Designing a minibinder for a STAS domain-containing protein

The binder covers a surface where loops and helices meet on a STAS domain-containing protein from Streptosporangiaceae. The helices present mostly nonpolar side chains along with some arginines, while the loops mix nonpolar and acidic residues.

Target sequence: MWTPSADAVIYLDGILRVTYTPAPRGGRVLLVGELDATNISAVAPLLAHASAEDTLTIDVGLLEFVDMAGLRMLTGLCRDGAAHLTNVPTGMRRILALLPEAEAADLLPDCAYSPA

Starting binder, a helical protein of 93 residues: SEIVEKFESLFDNFMEGHLDSFENNPKILKEYFDFYGFDSDDDSEVIKDFLQSIFERVPKRLEVNDEEKEILYEAFQRSFDDNYERLLEILEQ

All structures and binding effects described here come from prediction, with no laboratory measurement behind them. Each trial makes one mutation in the template, the best binder so far, and is judged against it. Residues belong to the binder unless marked as the target's.

Trial 1. Problem: K60, in helix 3, has no stable contact with the target. What does K60R do? Solution: The predicted effect is neutral, and the template stays. Arginine keeps the positive charge and only grazes target E34, apparently too lightly to matter.

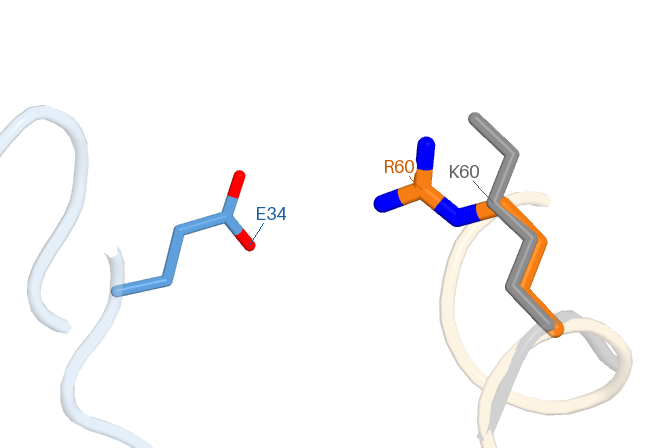
K60R near target E34, with the old side chain in gray, the new one in orange and target residues in blue. Only one of the repeated predictions is pictured each time, with dashes for its possible hydrogen bonds; the discussion ignores those that don't recur across predictions.

Trial 2. Problem: N13, in helix 1, just brushes target A37. How does N13D fare? Solution: The predicted effect is negligible, so the mutation is dropped. Aspartate finds no lasting contact, and I28 loses its packing on target L99. Position 13 seems too peripheral for the added charge to count.

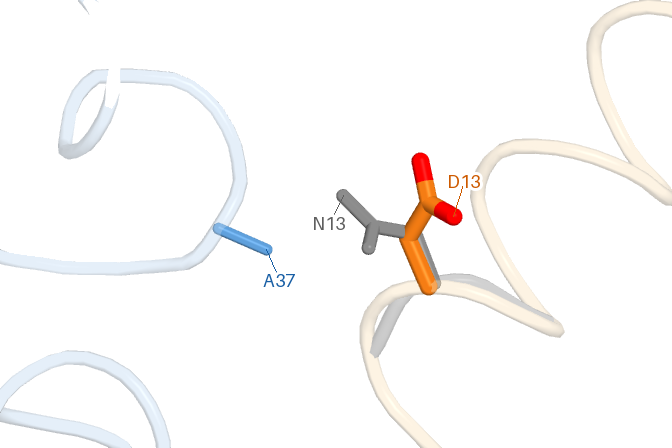
N13D beside target A37.

Trial 3. Problem: R61, in helix 3, packs against target I15 and T38 and forms salt bridges with target E34 and D36. What follows from R61H? Solution: The predicted effect is neutral, leaving the template unchanged. Histidine keeps the packing but loses the salt bridges. R57 now pairs with target D36, which may compensate.

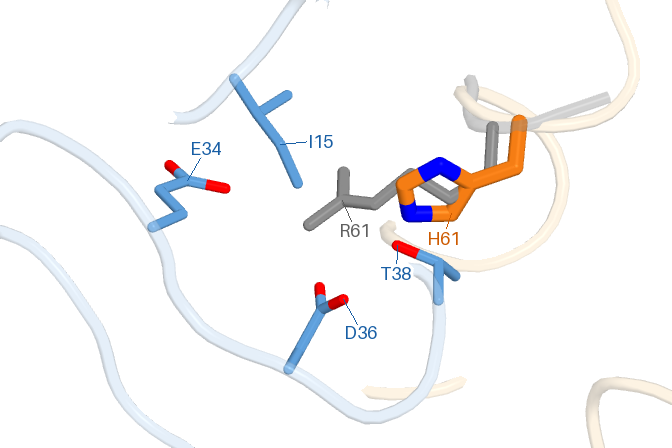
R61H with target I15, E34, D36 and T38.

Trial 4. Problem: Y32, in helix 2, hydrogen-bonds to the backbone of target V66 and packs against target D67, M68, L71 and I95. What happens with Y32V? Solution: The predicted effect is strongly negative, and tyrosine stays. Valine touches only target I95. Although R61 gains a hydrogen bond to target T38, D20 loses its salt bridge to target R72, and I28 loses target L99. Valine probably leaves a gap, and it has no hydroxyl to offer the backbone.

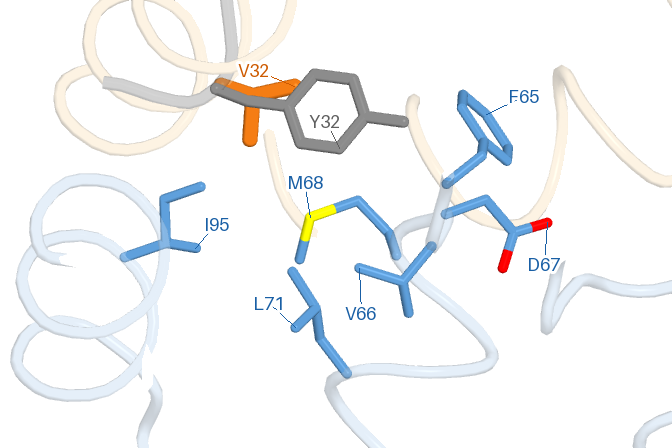
Y32V among target F65, V66, D67, M68, L71 and I95.

Trial 5. Problem: Y36, in helix 2, rests on target F65 and also hydrogen-bonds to the backbone of target V66. What does Y36L change? Solution: Here the predicted effect is negative, and the template stands. Leucine still rests on target F65 but cannot make the hydrogen bond, a likely cause of the decline. Contacts shift elsewhere too, with F35 trading target P89 for target V66.

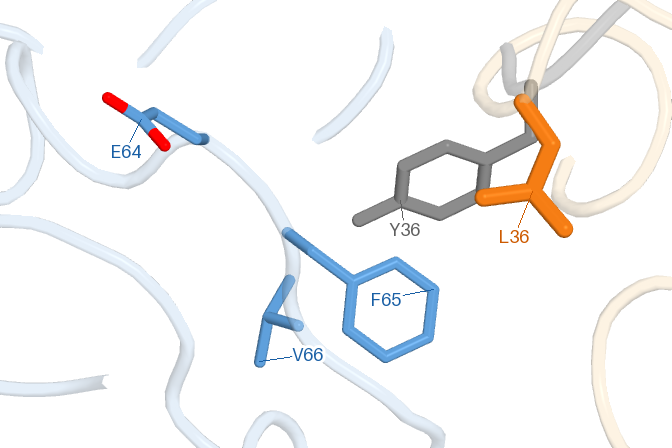
Y36L with target E64, F65 and V66.

Trial 6. Problem: E31, in helix 2, lies against target R94, I95 and L98. What comes of removing its charge with E31Q? Solution: The template is retained, since the predicted effect is neutral. Glutamine loses target I95 but still lies against target R94 and L98, and R61 gains a hydrogen bond to target T38. The negative charge appears dispensable, even beside an arginine.

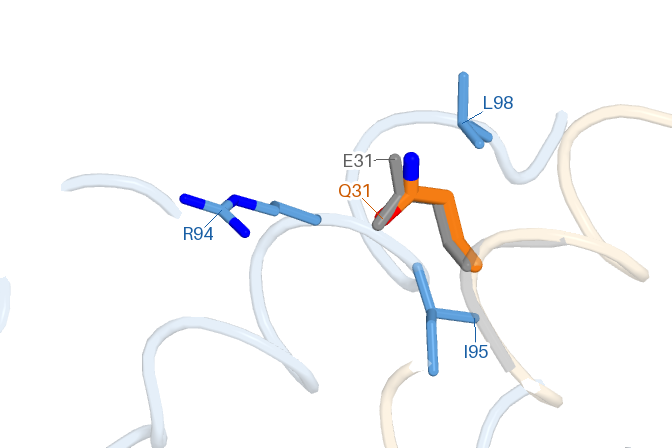
E31Q with target R94, I95 and L98.

Trial 7. Problem: F14, in helix 1, packs on target D36 and T38. What does adding a hydroxyl through F14Y do? Solution: The predicted effect is negligible, and phenylalanine stays. Tyrosine keeps the packing and hydrogen-bonds to target D36. Meanwhile R61 gains a hydrogen bond to target T38 but loses its salt bridge to target E34, so the polar changes may cancel.

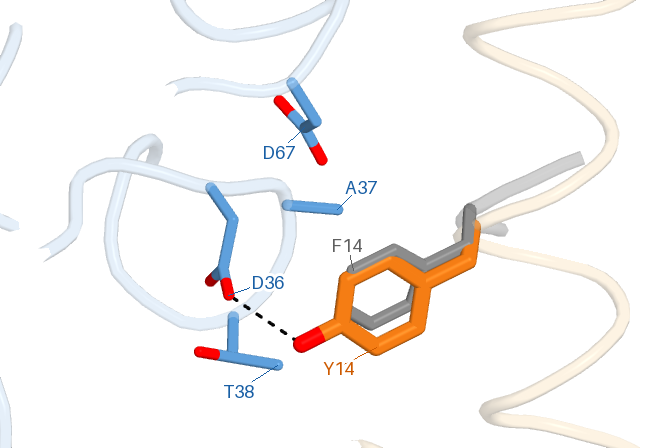
F14Y with target D36, A37, T38 and D67.

Trial 8. Problem: E92, in helix 4, makes no persistent contact with the target. What results from the charge reversal E92R? Solution: The predicted effect is positive, and this design becomes the template. Arginine makes no persistent contact either, so the interface does not explain the gain. A change in overall charge or helix stability is possible, but that is conjecture.

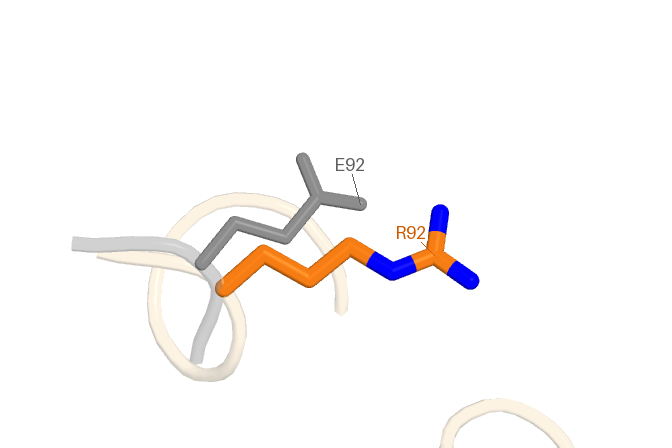
E92R, with no target residue close enough to be drawn.

Trial 9. Problem: H18, in helix 1, packs against target D67 and M68. How does H18Y compare? Solution: With a positive predicted effect, H18Y joins E92R in the template. Tyrosine touches the same residues, and the hydrogen bond from Y32 to the backbone of target V66, seen in the starting design, is regained. The larger ring may cover the methionine better and steady this part of the interface.

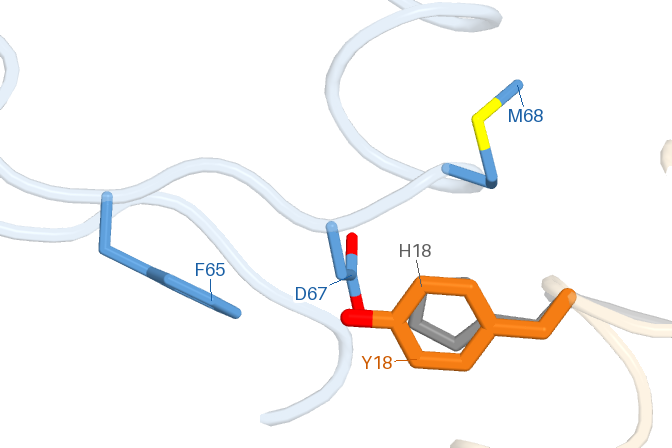
H18Y with target F65, D67 and M68.

Trial 10. Problem: K27, in helix 2, only skims target L98 in the current template. What does K27W do? Solution: The predicted effect is neutral, so lysine remains. Tryptophan also merely skims the leucine. A large nonpolar ring presumably adds little where it cannot settle against the target.

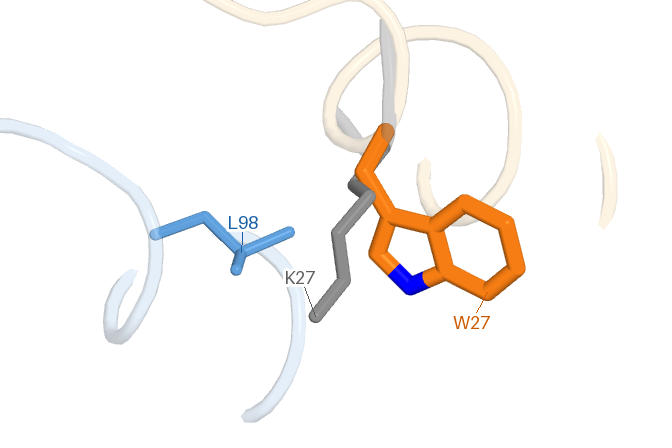
K27W beside target L98.

Trial 11. Problem: I28, in helix 2, nestles against target M68, L98 and L99. What is the outcome of I28V? Solution: The predicted effect is again neutral, and the mutation is not kept. Valine reaches the same partners, and S21 gains a hydrogen bond to target R72. A slightly smaller nonpolar side chain seems sufficient for this patch.

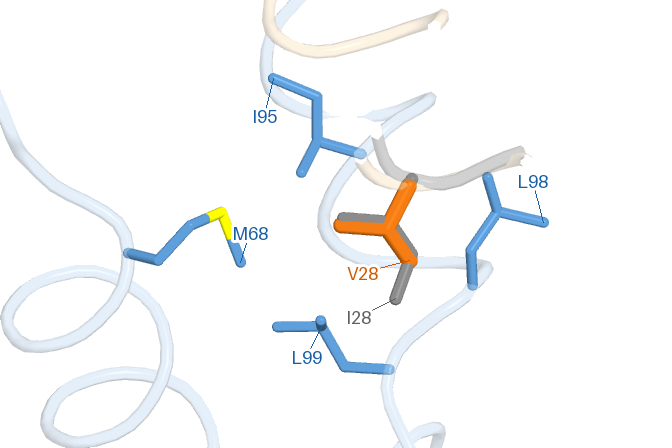
I28V with target M68, I95, L98 and L99.

Trial 12. Problem: Y32 still bonds to the backbone of target V66 and packs on target D67, M68, L71 and I95. How does Y32I fare? Solution: The template is kept, as the predicted effect is strongly negative. Isoleucine reaches only target M68 and I95, while F22 and I28 both lose target M68. A new hydrogen bond from N25 to the backbone of target L98 does not make up for this. Together with Y32V, the result suggests a need for tyrosine's ring, its hydroxyl or both.

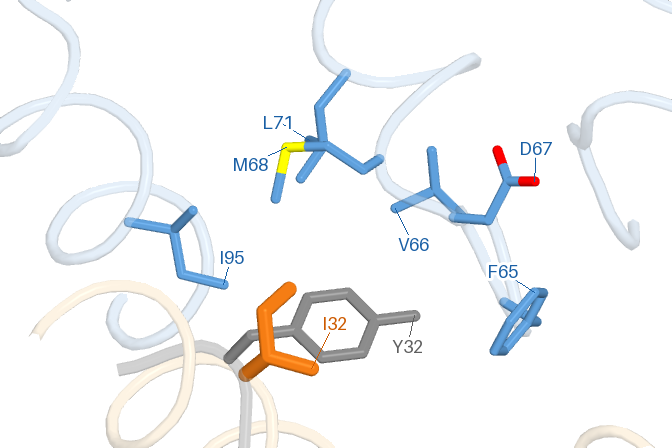
Y32I among target F65, V66, D67, M68, L71 and I95.

Trial 13. Problem: Return to I28 and its partners, target M68, L98 and L99. What happens with I28K? Solution: The predicted effect is large and negative, so isoleucine stays. Lysine keeps only target L98, and the neighbors loosen: S21 loses target M68, E31 loses target L98, and Y32 loses target D67. Since valine is tolerated, the likely trouble is a long, charged side chain in a nonpolar patch.

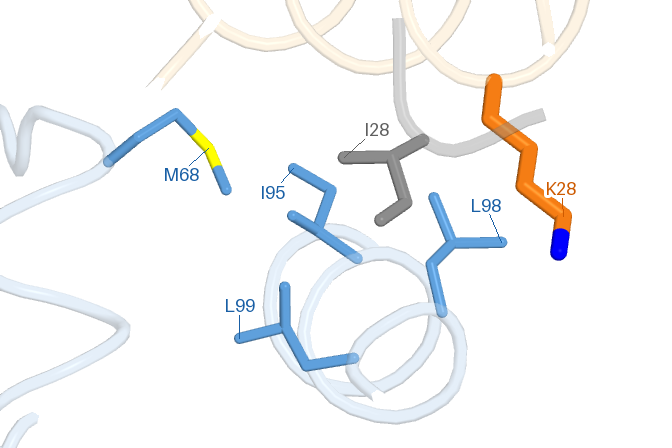
I28K with target M68, I95, L98 and L99.

Trial 14. Problem: R57, in helix 3, forms a salt bridge with target E34 and leans on target F65. What does R57K do? Solution: The predicted effect is negligible, and the template keeps arginine. Lysine preserves both interactions, probably because it too carries a positive charge on a long, flexible chain.

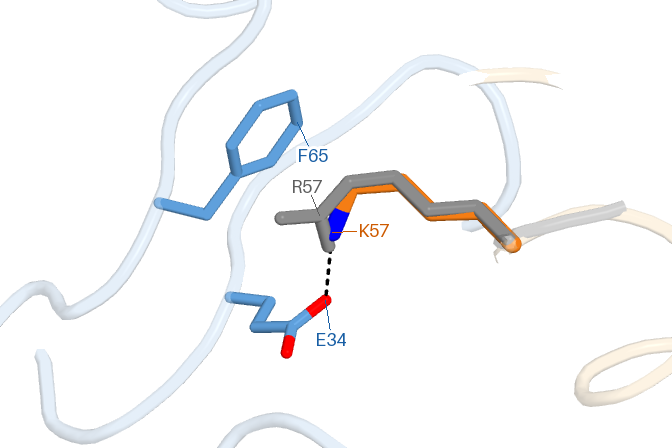
R57K with target E34 and F65.

Trial 15. Problem: N13 still grazes target A37. What comes of N13S? Solution: Serine is not adopted, its predicted effect being neutral. The shorter side chain has no stable contact, which suggests that the original touch contributes little.

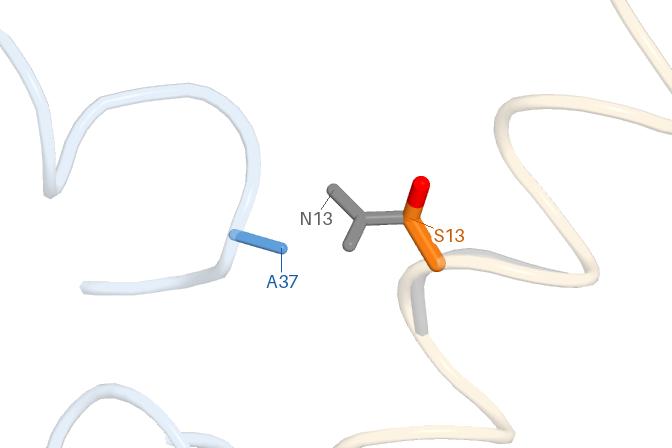
N13S beside target A37.

Trial 16. Problem: F35, in helix 2, lies across target P89, G91, M92 and I95. What follows from F35V? Solution: The predicted effect is negative, and the ring stays. Valine covers only target G91 and I95. E31 also loses its packing on target R94, and Y36 its hydrogen bond to target V66, though R57 and R61 gain polar contacts. Valine is probably too small to span this surface.

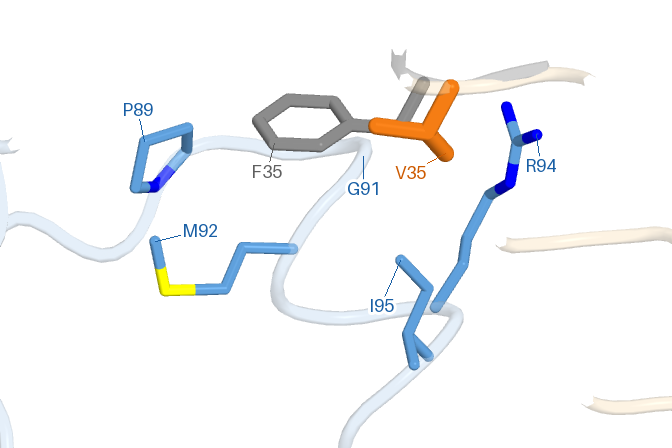
F35V with target P89, G91, M92, R94 and I95.

Trial 17. Problem: In this template, F14 packs on target D36, T38 and D67. How does F14N fare? Solution: For asparagine the predicted effect is negative, so the template holds. It touches only target A37, and L10 loses target T38. Given that tyrosine is tolerated, an aromatic ring seems to matter here, even though the surface beneath is polar.

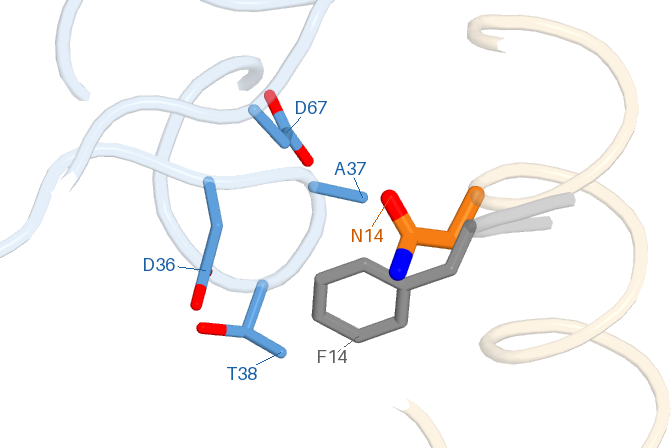
F14N with target D36, A37, T38 and D67.

Trial 18. Problem: Consider F35 again, spread over target P89, G91, M92 and I95. What does F35Y change? Solution: The predicted effect is neutral, and phenylalanine is retained. Tyrosine covers the same residues and forms no hydrogen bond to the target. Set beside F35V, this points to the ring as the useful feature.

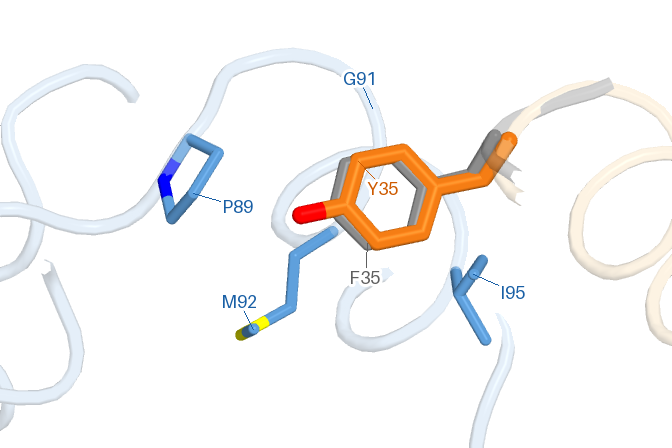
F35Y with target P89, G91, M92 and I95.

Trial 19. Problem: N13 lightly touches target A37. What does N13D do in a template that now carries H18Y and E92R? Solution: As before, the predicted effect is negligible, and asparagine stays. This time aspartate keeps the faint contact, but the position appears indifferent to the small polar residues tried.

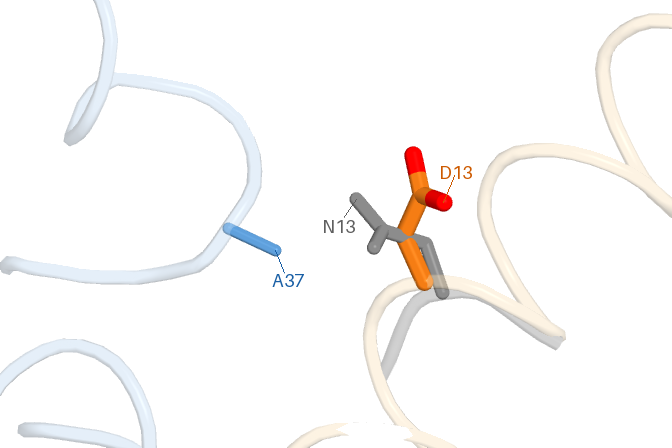
N13D beside target A37 in the updated template.

The best design overall is the template from trial 9, carrying H18Y and E92R. It is predicted to bind far better than the starting design, and its interface is modelled with confidence.

Final binder: SEIVEKFESLFDNFMEGYLDSFENNPKILKEYFDFYGFDSDDDSEVIKDFLQSIFERVPKRLEVNDEEKEILYEAFQRSFDDNYERLLEILRQ

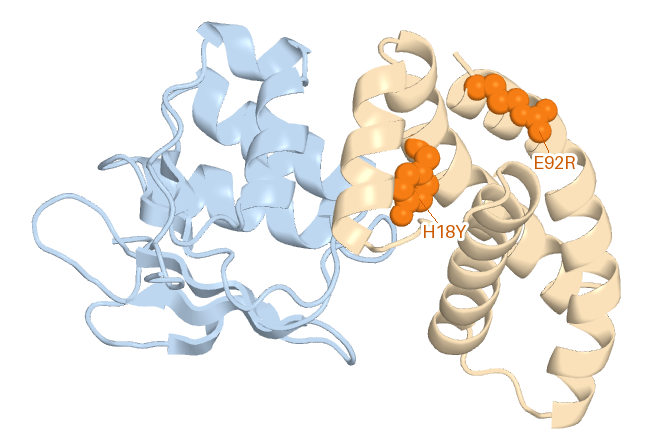
The final complex, with the target in pale blue, the binder in pale orange and the side chains that differ from the start as orange spheres.

What does this target want from a binder? The predictions favor a helix 2 that fills the nonpolar surface around target M68 and I95 and hydrogen-bonds to the backbone of target V66. That means tyrosine at binder positions 32 and 36, a nonpolar isoleucine or valine at 28, and phenylalanine or tyrosine at 35. On helix 1, they favor an aromatic ring at 14, over target D36 and T38, and tyrosine rather than histidine at 18, against target D67 and M68.

The charged contacts look more forgiving. Arginine or lysine serves at binder position 57 opposite target E34, while 61 accepts histidine and 31 accepts glutamine. Positions 13, 27 and 60 respond little to the mutations tried, and arginine is favored over glutamate at 92 for reasons the contacts leave open. Above all, the predictions argue against an aliphatic replacement for Y32 or a lysine at 28, and also against giving up the rings at 14, 35 and 36.